# Tuning a minibinder against an IS200/IS605 family transposase

The target is an IS200/IS605 family transposase from Bacteroidota.

Target sequence: MKRNYIALHVHLIWTTKNKTPFLEAKYRYPLLEHIRETALLKGIKIRIVNGVEDHLHCLVSLHPTQSIADVMKSIKGESSRWINQQRWFGKDFEWQDGYGAISVSPQHFARTTQYIFNQEVHHASQNLEDELKIFEQFADEIE

Starting binder sequence: RTEAERRSARRFRIAQVIYALGDEESMDLVIEAIAEQYPELSDETLDELYDALREAYDAGEDAEEIAERLLDIIEAA

Co-folded model of the target and the binder:
């Protein structure tokens, strides 16, 4: 029984505290799997999540009852707790406060998916500071 | 770190693009994403991947099953 047709997609970005490059591949991929698994259990539809050593990108399709704030709080809170349980870094891990969120139209969904899929390729040839500036340039600062 | 763990990571990445773009109308986009990640693959291999993807959708396979099938083809190429 289907009464609503929802195509609300958001490209989310968040970084490690102070952009410290903690997330080497051997830690990053188990983390990405954990994020997807636990998000699924909470009804958060992650289409793709990927990243590099100091930040992650996530494309989510929002359910009408979900807010971006609750999604980010859930993902960041659970993932940081889980990382700290692993004791990988010899000190407490934290995400940087805040996140970026930009809507993704249905017609740009595939391009955004491909961009997130190829994150490691992009950062081999692209400046991180320029990527973050694009988010900052187009985003409203909201508390 | 191990070869098995590296292969599992590759499967996970492929499964995500299949899950994200996961309908028959988007099969070209899945193959395009894989081609960008593996630029050394021949057109013959990309055709094989497309055929395998179509067959997997017809069989009702999930994204993890499809990713495994495609990765086998990629590694054999």
């Amino acid at each position: 029984m289907k009464r609503n047709y929802i195509a609300l997609h958001v490209h989310l970005i968040w970084t490690t505290k102070n952009k410290t490059p903690f997330l080497e591949a051997k830690y990053r991929y188990p983390l990405l799997e954990h994020i997807r698994e636990t998000a699924l259990l909470k009804g958060i539809k992650i289409r793709i999540v990927n990243g590099v050593e100091d930040h992650l990108h996530c494309l989510v399709s929002l359910h009408p009852t979900q807010s971006i704030a609750d999604v980010m709080k859930s993902i960041k809170g659970e993932s940081s707790r889980w990382i700290n349980q692993q004791r990988w870094f010899g000190k407490d891990f934290e995400w940087q406060d805040g996140y970026g969120a930009i809507s993704v139209s249905p017609q740009h969904f595939a391009r955004t998916t491909q961009y997130i899929f190829n994150q490691e390729v992009h950062h081999a040839s692209q400046n991180l500071e320029d990527e973050l500036k694009i988010f900052e340039q187009f985003a409203d600062e909201i508390e | 770190r191990t070869e098995a763990e590296r292969r599992s990571a590759r499967r996970f990445r492929i499964a995500q693009v299949i899950y994200a773009l996961g309908d028959e109308e988007s099969m070209d986009l899945v193959i395009e994403a894989i081609a960008e990640q593996y630029p050394e693959l021949s057109d013959e291999t990309l055709d094989e991947l497309y055929d395998a993807l179509r067959e997997a959708y017809d069989a009702g396979e999930d994204a993890e099953e499809i990713a495994e099938r495609l990765l086998d083809i990629i590694e054999a190429a």

All structures and binding effects described here are predicted by computation, and none has been measured.

## Round 1

Binder Gln16 hydrogen-bonds to target Arg36 and the Val49 backbone, while binder Leu29 bonds through its backbone to target Gln114. What happens with Gln16→Tyr + Leu29→Ser?

Predicted affinity falls sharply, so the starting design remains the parent sequence, the best so far and the basis for the next edit. The model cannot place the variant reliably. Tyrosine may be too bulky for glutamine's site, though either edit could be responsible.

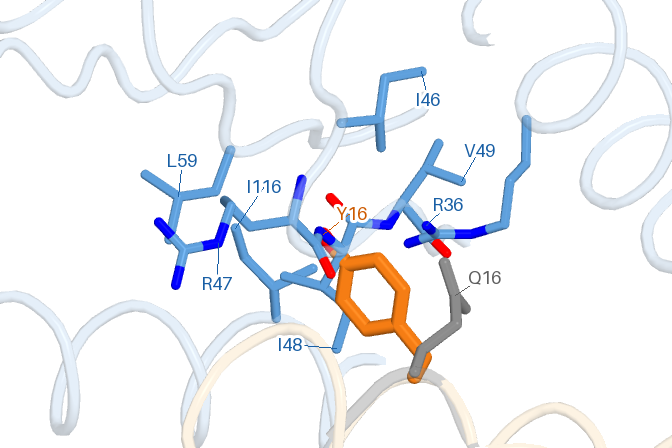
Gln16→Tyr, overlaid on the parent's pose, with the old side chain gray, the new one orange and target residues, including Arg36, Ile48 and Val49, blue. In every panel, a dashed line is a polar contact in that particular model; some don't hold up in repeat predictions, and the text doesn't count them.

## Round 2

Binder Tyr19, in the first helix, rests against target Arg47. How does Tyr19→Val fare?

Predicted binding is weaker, and the edit is dropped. No dependable binding arrangement emerges. Valine branches close to the backbone, which may suit this helix poorly.

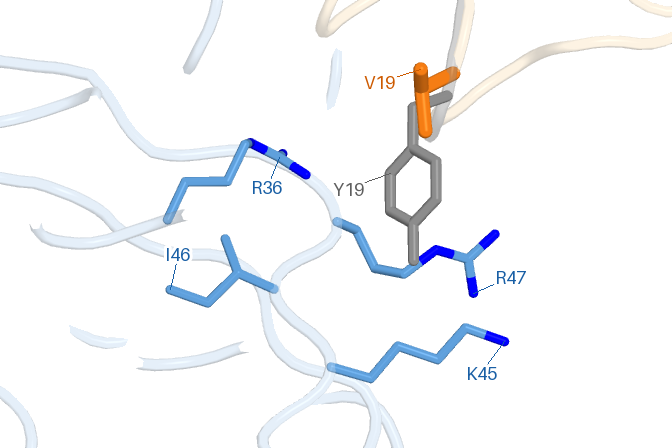
Tyr19→Val beside target Arg36 and Arg47.

## Round 3

Binder Ala20 nestles against target Arg47 and Thr113, its backbone hydrogen-bonding to the arginine, while binder Glu32 grazes target Gln114. What does Ala20→Val + Glu32→Arg do?

The pair is predicted to destabilize the complex greatly and is discarded. The binder's placement becomes uncertain. Valine might crowd a tight spot, or the charge reversal might be unfavorable.

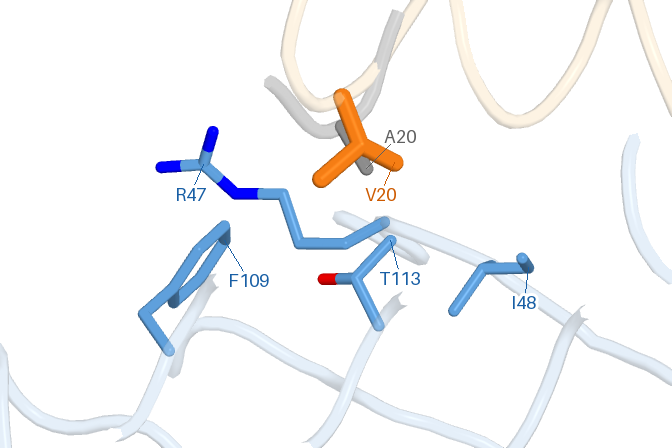
Ala20→Val near target Arg47, Phe109 and Thr113.

## Round 4

Binder Gln16 and Ala20 sit a helical turn apart, facing the target strand from Arg47 to Val49. What follows from Gln16→Arg + Ala20→Gln?

By the model, this variant is far less likely to bind, and the parent sequence stands. There is no reliable complex to inspect, but the new arginine could repel target Arg36, and both replacements need more room.

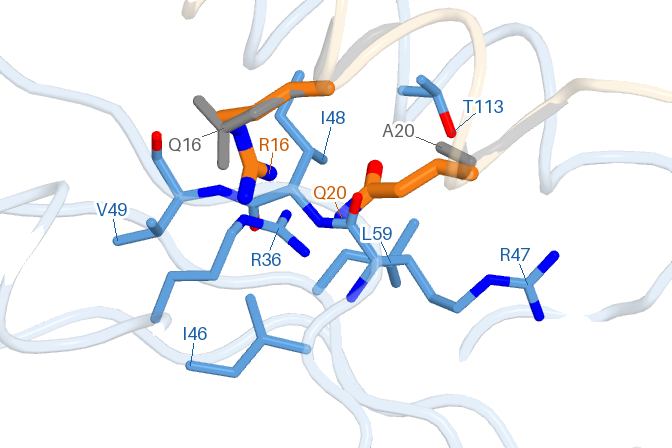
Gln16→Arg + Ala20→Gln, overlaid on the parent's pose, with target Arg36, Arg47 and Val49.

## Round 5

Binder Arg13, in the first helix, hydrogen-bonds to target Tyr29 and lies against it and target Phe117. What is the effect of Arg13→Asn?

Predicted affinity rises greatly, and the edit joins the parent sequence. Asparagine keeps the same contacts. Elsewhere, binder Arg1 now meets target Ala25 and Lys26, binder Gln37 bonds to the target Phe117 backbone, and binder Ala20 leaves target Thr113. A short, neutral side chain may do arginine's job with less flexibility to give up, letting the helices settle.

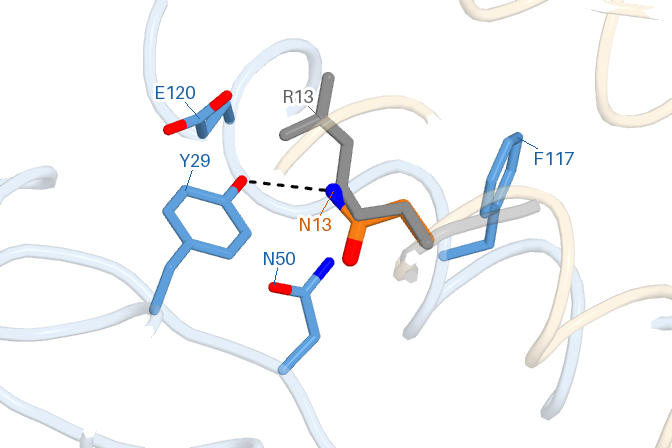
Arg13→Asn with target Tyr29, Asn50 and Phe117.

## Round 6

Binder Tyr19 leans on target Arg47, and binder Leu29, in the second helix, touches target Ala110 and bonds through its backbone to target Gln114. Where does Tyr19→Glu + Leu29→Tyr lead?

Predicted binding is stronger, and both edits carry forward. Binder Tyr29 keeps leucine's contacts and adds packing against target Gln114, while Glu19 only brushes target Arg36. The broader ring may help, as may a negative charge near the target's arginines, but their contributions cannot be separated.

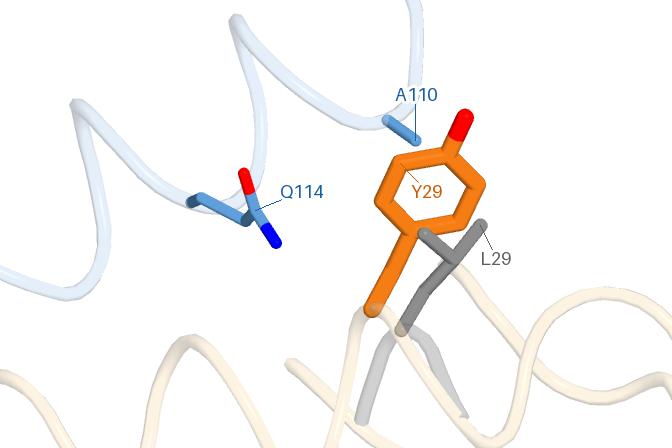
Binder Leu29→Tyr beside target Ala110 and Gln114.

## Round 7

Binder Gln16 still touches target Ile48 and hydrogen-bonds to target Arg36 and the Val49 backbone. What does Gln16→Ile do alone?

It is expected to reduce affinity severely and is set aside. The model finds no convincing way to dock it. Isoleucine's side chain cannot hydrogen-bond, which suggests that this site depends on glutamine's amide.

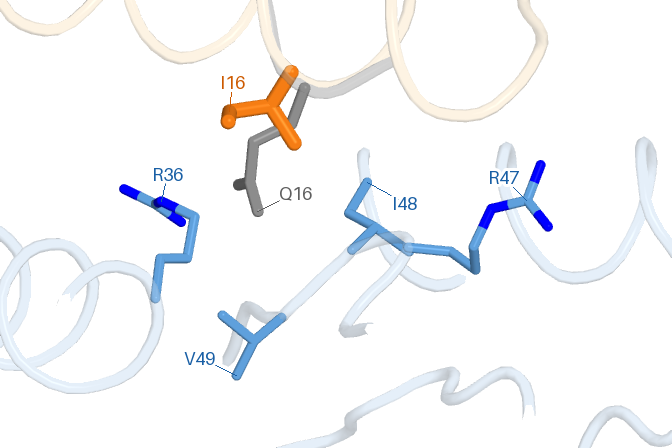
Gln16→Ile with target Arg36, Ile48 and Val49.

## Round 8

Binder Gln37, in the second helix, contacts target Phe117 and Val121 and hydrogen-bonds to target Asn118 and the Phe117 backbone. How does Gln37→Asn compare?

Predicted affinity is essentially unchanged, and the parent sequence stays. The shorter amide retains the Phe117 packing and the Asn118 bond, so the lost backbone bond and Val121 contact seem to matter little.

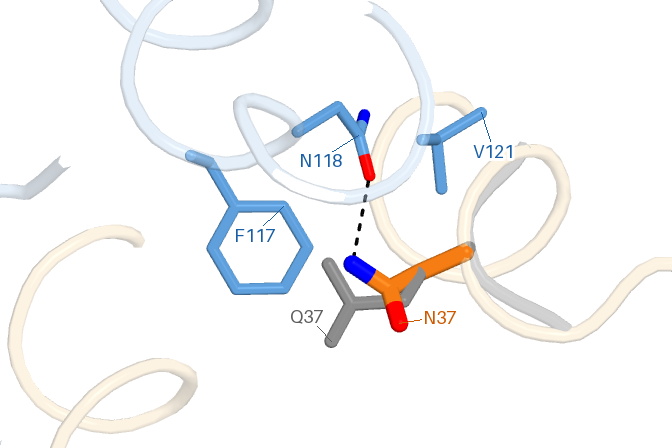
Gln37→Asn near target Phe117, Asn118 and Val121.

## Round 9

In the first helix, binder Ala9 touches target Tyr29, and binder Phe12 covers target Leu32, Glu33 and Arg36. What comes of Ala9→Lys + Phe12→Asn?

Predicted binding is much weaker, so neither edit stays. Lys9 adds a salt bridge to target Glu120 and Asn12 hydrogen-bonds to target Glu33, but the aromatic packing disappears. Binder Asn13 also loses target Tyr29, and binder Gln16 loses its bond to target Arg36. The new polar contacts probably cannot repay those losses.

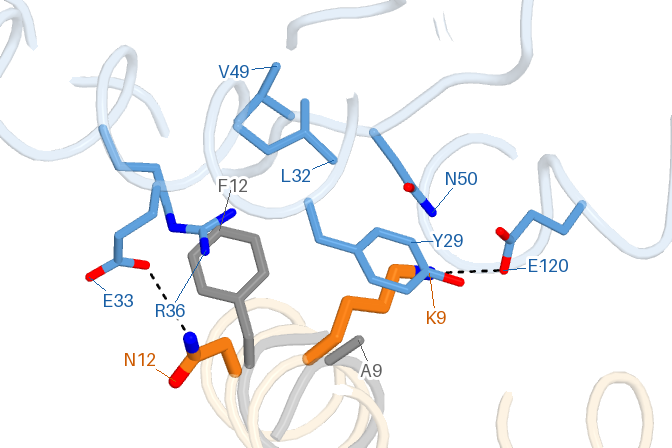
Ala9→Lys + Phe12→Asn with target Tyr29, Leu32, Glu33 and Glu120.

## Round 10

Binder Arg1, at the chain's tip, touches target Ala25, while binder Gln16 links target Arg36 and the Val49 backbone. What about Arg1→Phe + Gln16→Asp?

Predicted affinity falls steeply, and the pair is rejected. Phe1 spreads over target Ala25, Lys26 and Tyr29. Asp16 forms a salt bridge with Arg36 but lacks the Val49 bond, and binder Asn13 parts from target Tyr29. Aspartate is shorter than glutamine and cannot donate a side-chain hydrogen bond, which may outweigh its favorable charge.

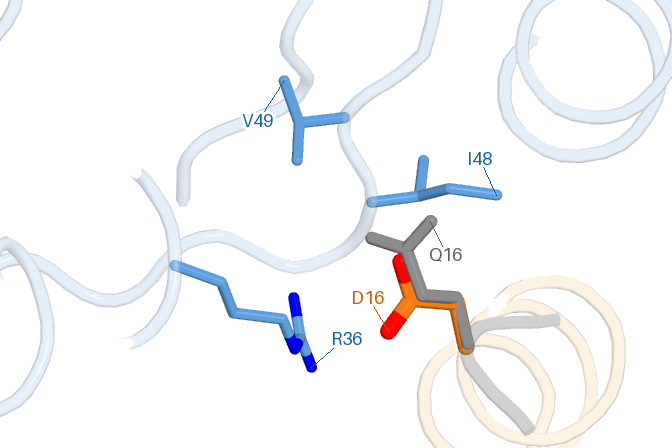
Gln16→Asp beside target Arg36, Ile48 and Val49.

## Round 11

Binder Tyr29 lies against target Ala110 and Gln114, and binder Gln37 hydrogen-bonds to target Asn118 and the Phe117 backbone. How does the complex respond to Tyr29→Ile + Gln37→Ile?

These edits are predicted to destabilize it and are not kept. Ile29 touches target Ala110, Arg111 and Gln114, and Ile37 touches Phe117 and Asn118, but neither hydrogen-bonds. Binder Glu32 and Ala33 also lose bonds to target Gln114 and Asn118, respectively, although binder Glu36 gains one to Gln114. Packing seems a poor substitute for this polar network.

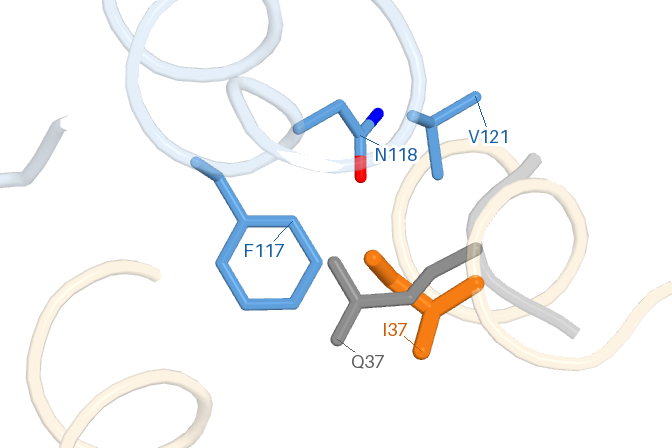
Gln37→Ile with target Phe117, Asn118 and Val121.

## Round 12

Binder Ala9 meets the target's Tyr29, while the binder's own Tyr29 covers target Ala110 and Gln114. What does Ala9→Met + Tyr29→Arg bring?

The variant is less likely to bind, by the model, leaving the parent sequence in place. Met9 additionally reaches target Ala25, but Arg29 holds only Ala110. The hydrogen bonds of binder Glu32, Ala33 and Glu36 shift as in the previous round, hinting that tyrosine helps position the second helix.

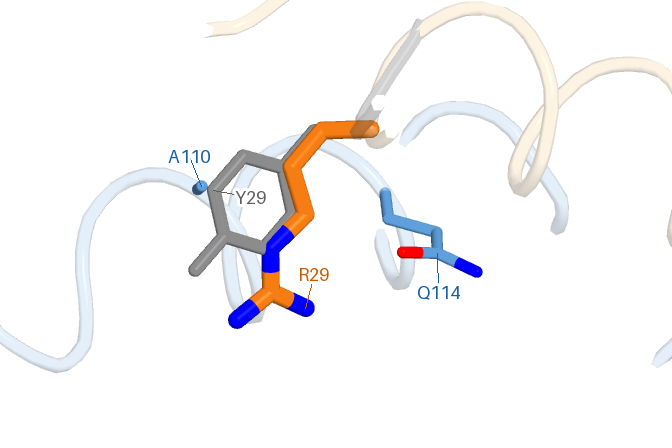
Binder Tyr29→Arg near target Ala110 and Gln114.

## Round 13

Binder Gln16 bonds to target Arg36 and Val49, and binder Ala20 sits against target Arg47. What results from Gln16→Arg + Ala20→Ile?

Predicted binding is far weaker, and both edits are dropped. No trustworthy bound structure appears. As in round 4, repulsion and crowding are plausible causes.

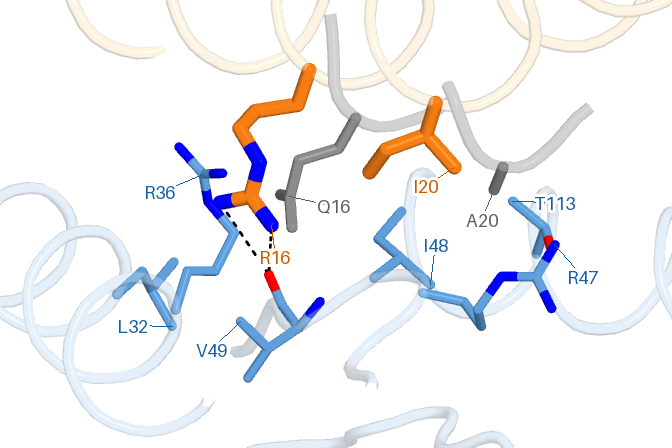
Gln16→Arg + Ala20→Ile with target Arg36, Arg47, Val49 and Thr113.

## Round 14

Binder Ser8 skims target Glu33, and binder Leu21, in a loop, contacts target Phe109, Ala110 and Thr113. How does Ser8→Tyr + Leu21→Phe turn out?

The pair is expected to reduce affinity and is left behind. Tyr8 touches target Tyr29 and hydrogen-bonds to Glu33. Phe21 adds target Gln114 to leucine's contacts, while binder Tyr29 loses its packing there. The two binder rings may compete for space.

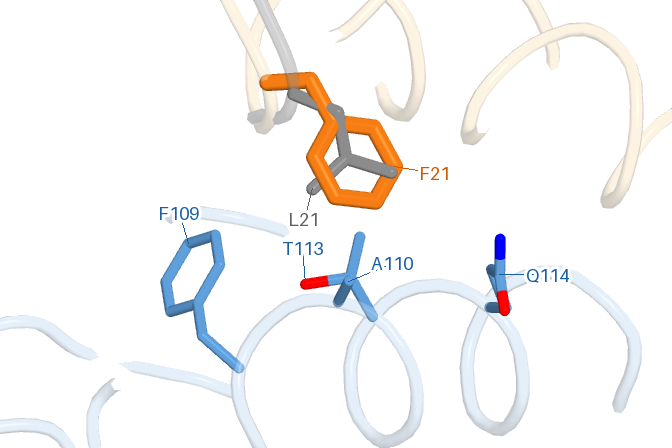
Leu21→Phe among target Phe109, Ala110, Thr113 and Gln114.

## Round 15

Binder Glu32, in the second helix, hydrogen-bonds to target Gln114 in the parent sequence. What changes with Glu32→His?

Predicted affinity falls, so glutamate stays. Histidine scarcely reaches Gln114, and binder Tyr29 loses its backbone bond to that residue. Glutamate may hold Gln114 in a useful orientation.

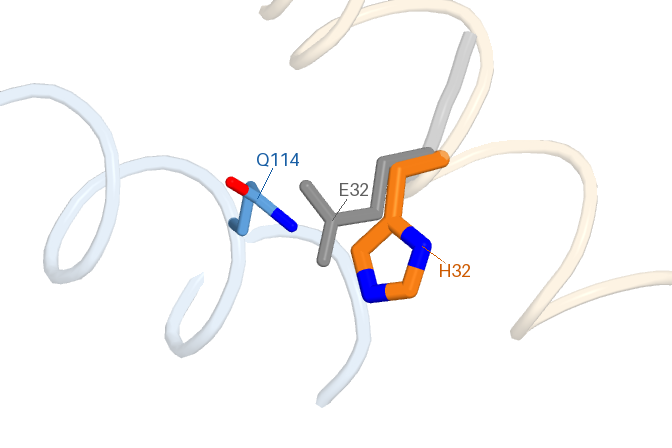
Glu32→His beside target Gln114.

## Round 16

Binder Arg1 touches target Ala25, and binder Val17, in the first helix, rests on target Phe117. What does Arg1→Met + Val17→Leu produce?

The edits are predicted to stabilize the complex, and both are kept. Met1 contacts target Ala25 and Lys26, while Leu17 stays on Phe117. Leucine may fit better and favors helices, and methionine avoids a positive side chain near Lys26, but neither edit is tested alone.

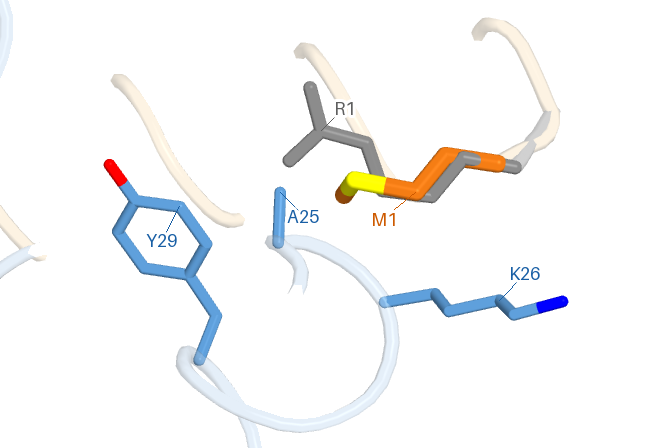
Arg1→Met with target Ala25, Lys26 and Tyr29.

## What the predictions favor

The best design comes from round 16, with predicted binding far stronger than at the start. It carries Arg1→Met + Arg13→Asn + Val17→Leu + Tyr19→Glu + Leu29→Tyr.

Final binder sequence: MTEAERRSARRFNIAQLIEALGDEESMDYVIEAIAEQYPELSDETLDELYDALREAYDAGEDAEEIAERLLDIIEAA

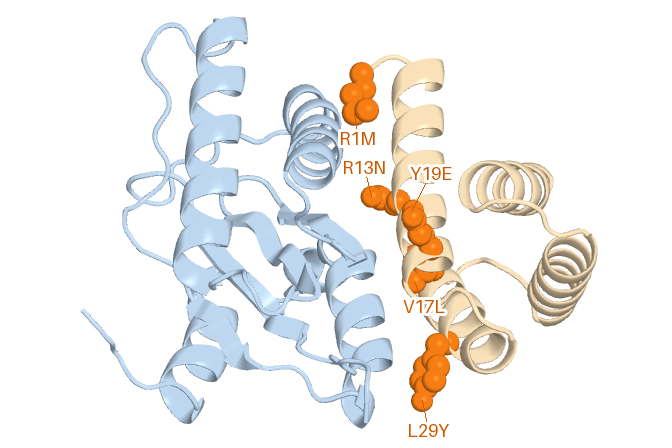
The whole final complex, with the target pale blue, the binder pale orange and side chains that differ from the start as orange spheres.

Along the binder's first helix, the predictions favor neutral amides framed by hydrophobic packing. The clearest cases are Asn13, bonding to target Tyr29, and Gln16, bonding to target Arg36 and the Val49 backbone. Around them, binder Phe12 covers target Leu32, Glu33 and Arg36, Leu17 meets target Phe117, and small Ala20 fits against target Arg47, though these preferences rest on paired edits. Binder Glu19 ends up in a salt bridge with target Arg36.

Further along the binder, they favor Leu21 against target Phe109, Ala110 and Thr113, an aromatic Tyr29 over target Gln114, and an acidic Glu32, which in the final design engages target Arg111 and Gln114. Either amide serves at binder position 37, beside target Phe117 and Asn118.

The predictions argue against replacing binder Gln16 or Glu32 and against valine at position 19. Less directly, they disfavor enlarging binder Ala20 or Leu21 and removing the rings at positions 12 and 29. Added contacts, even salt bridges, bring no predicted gain in variants that also break the existing hydrogen bonds of Asn13 and Gln16.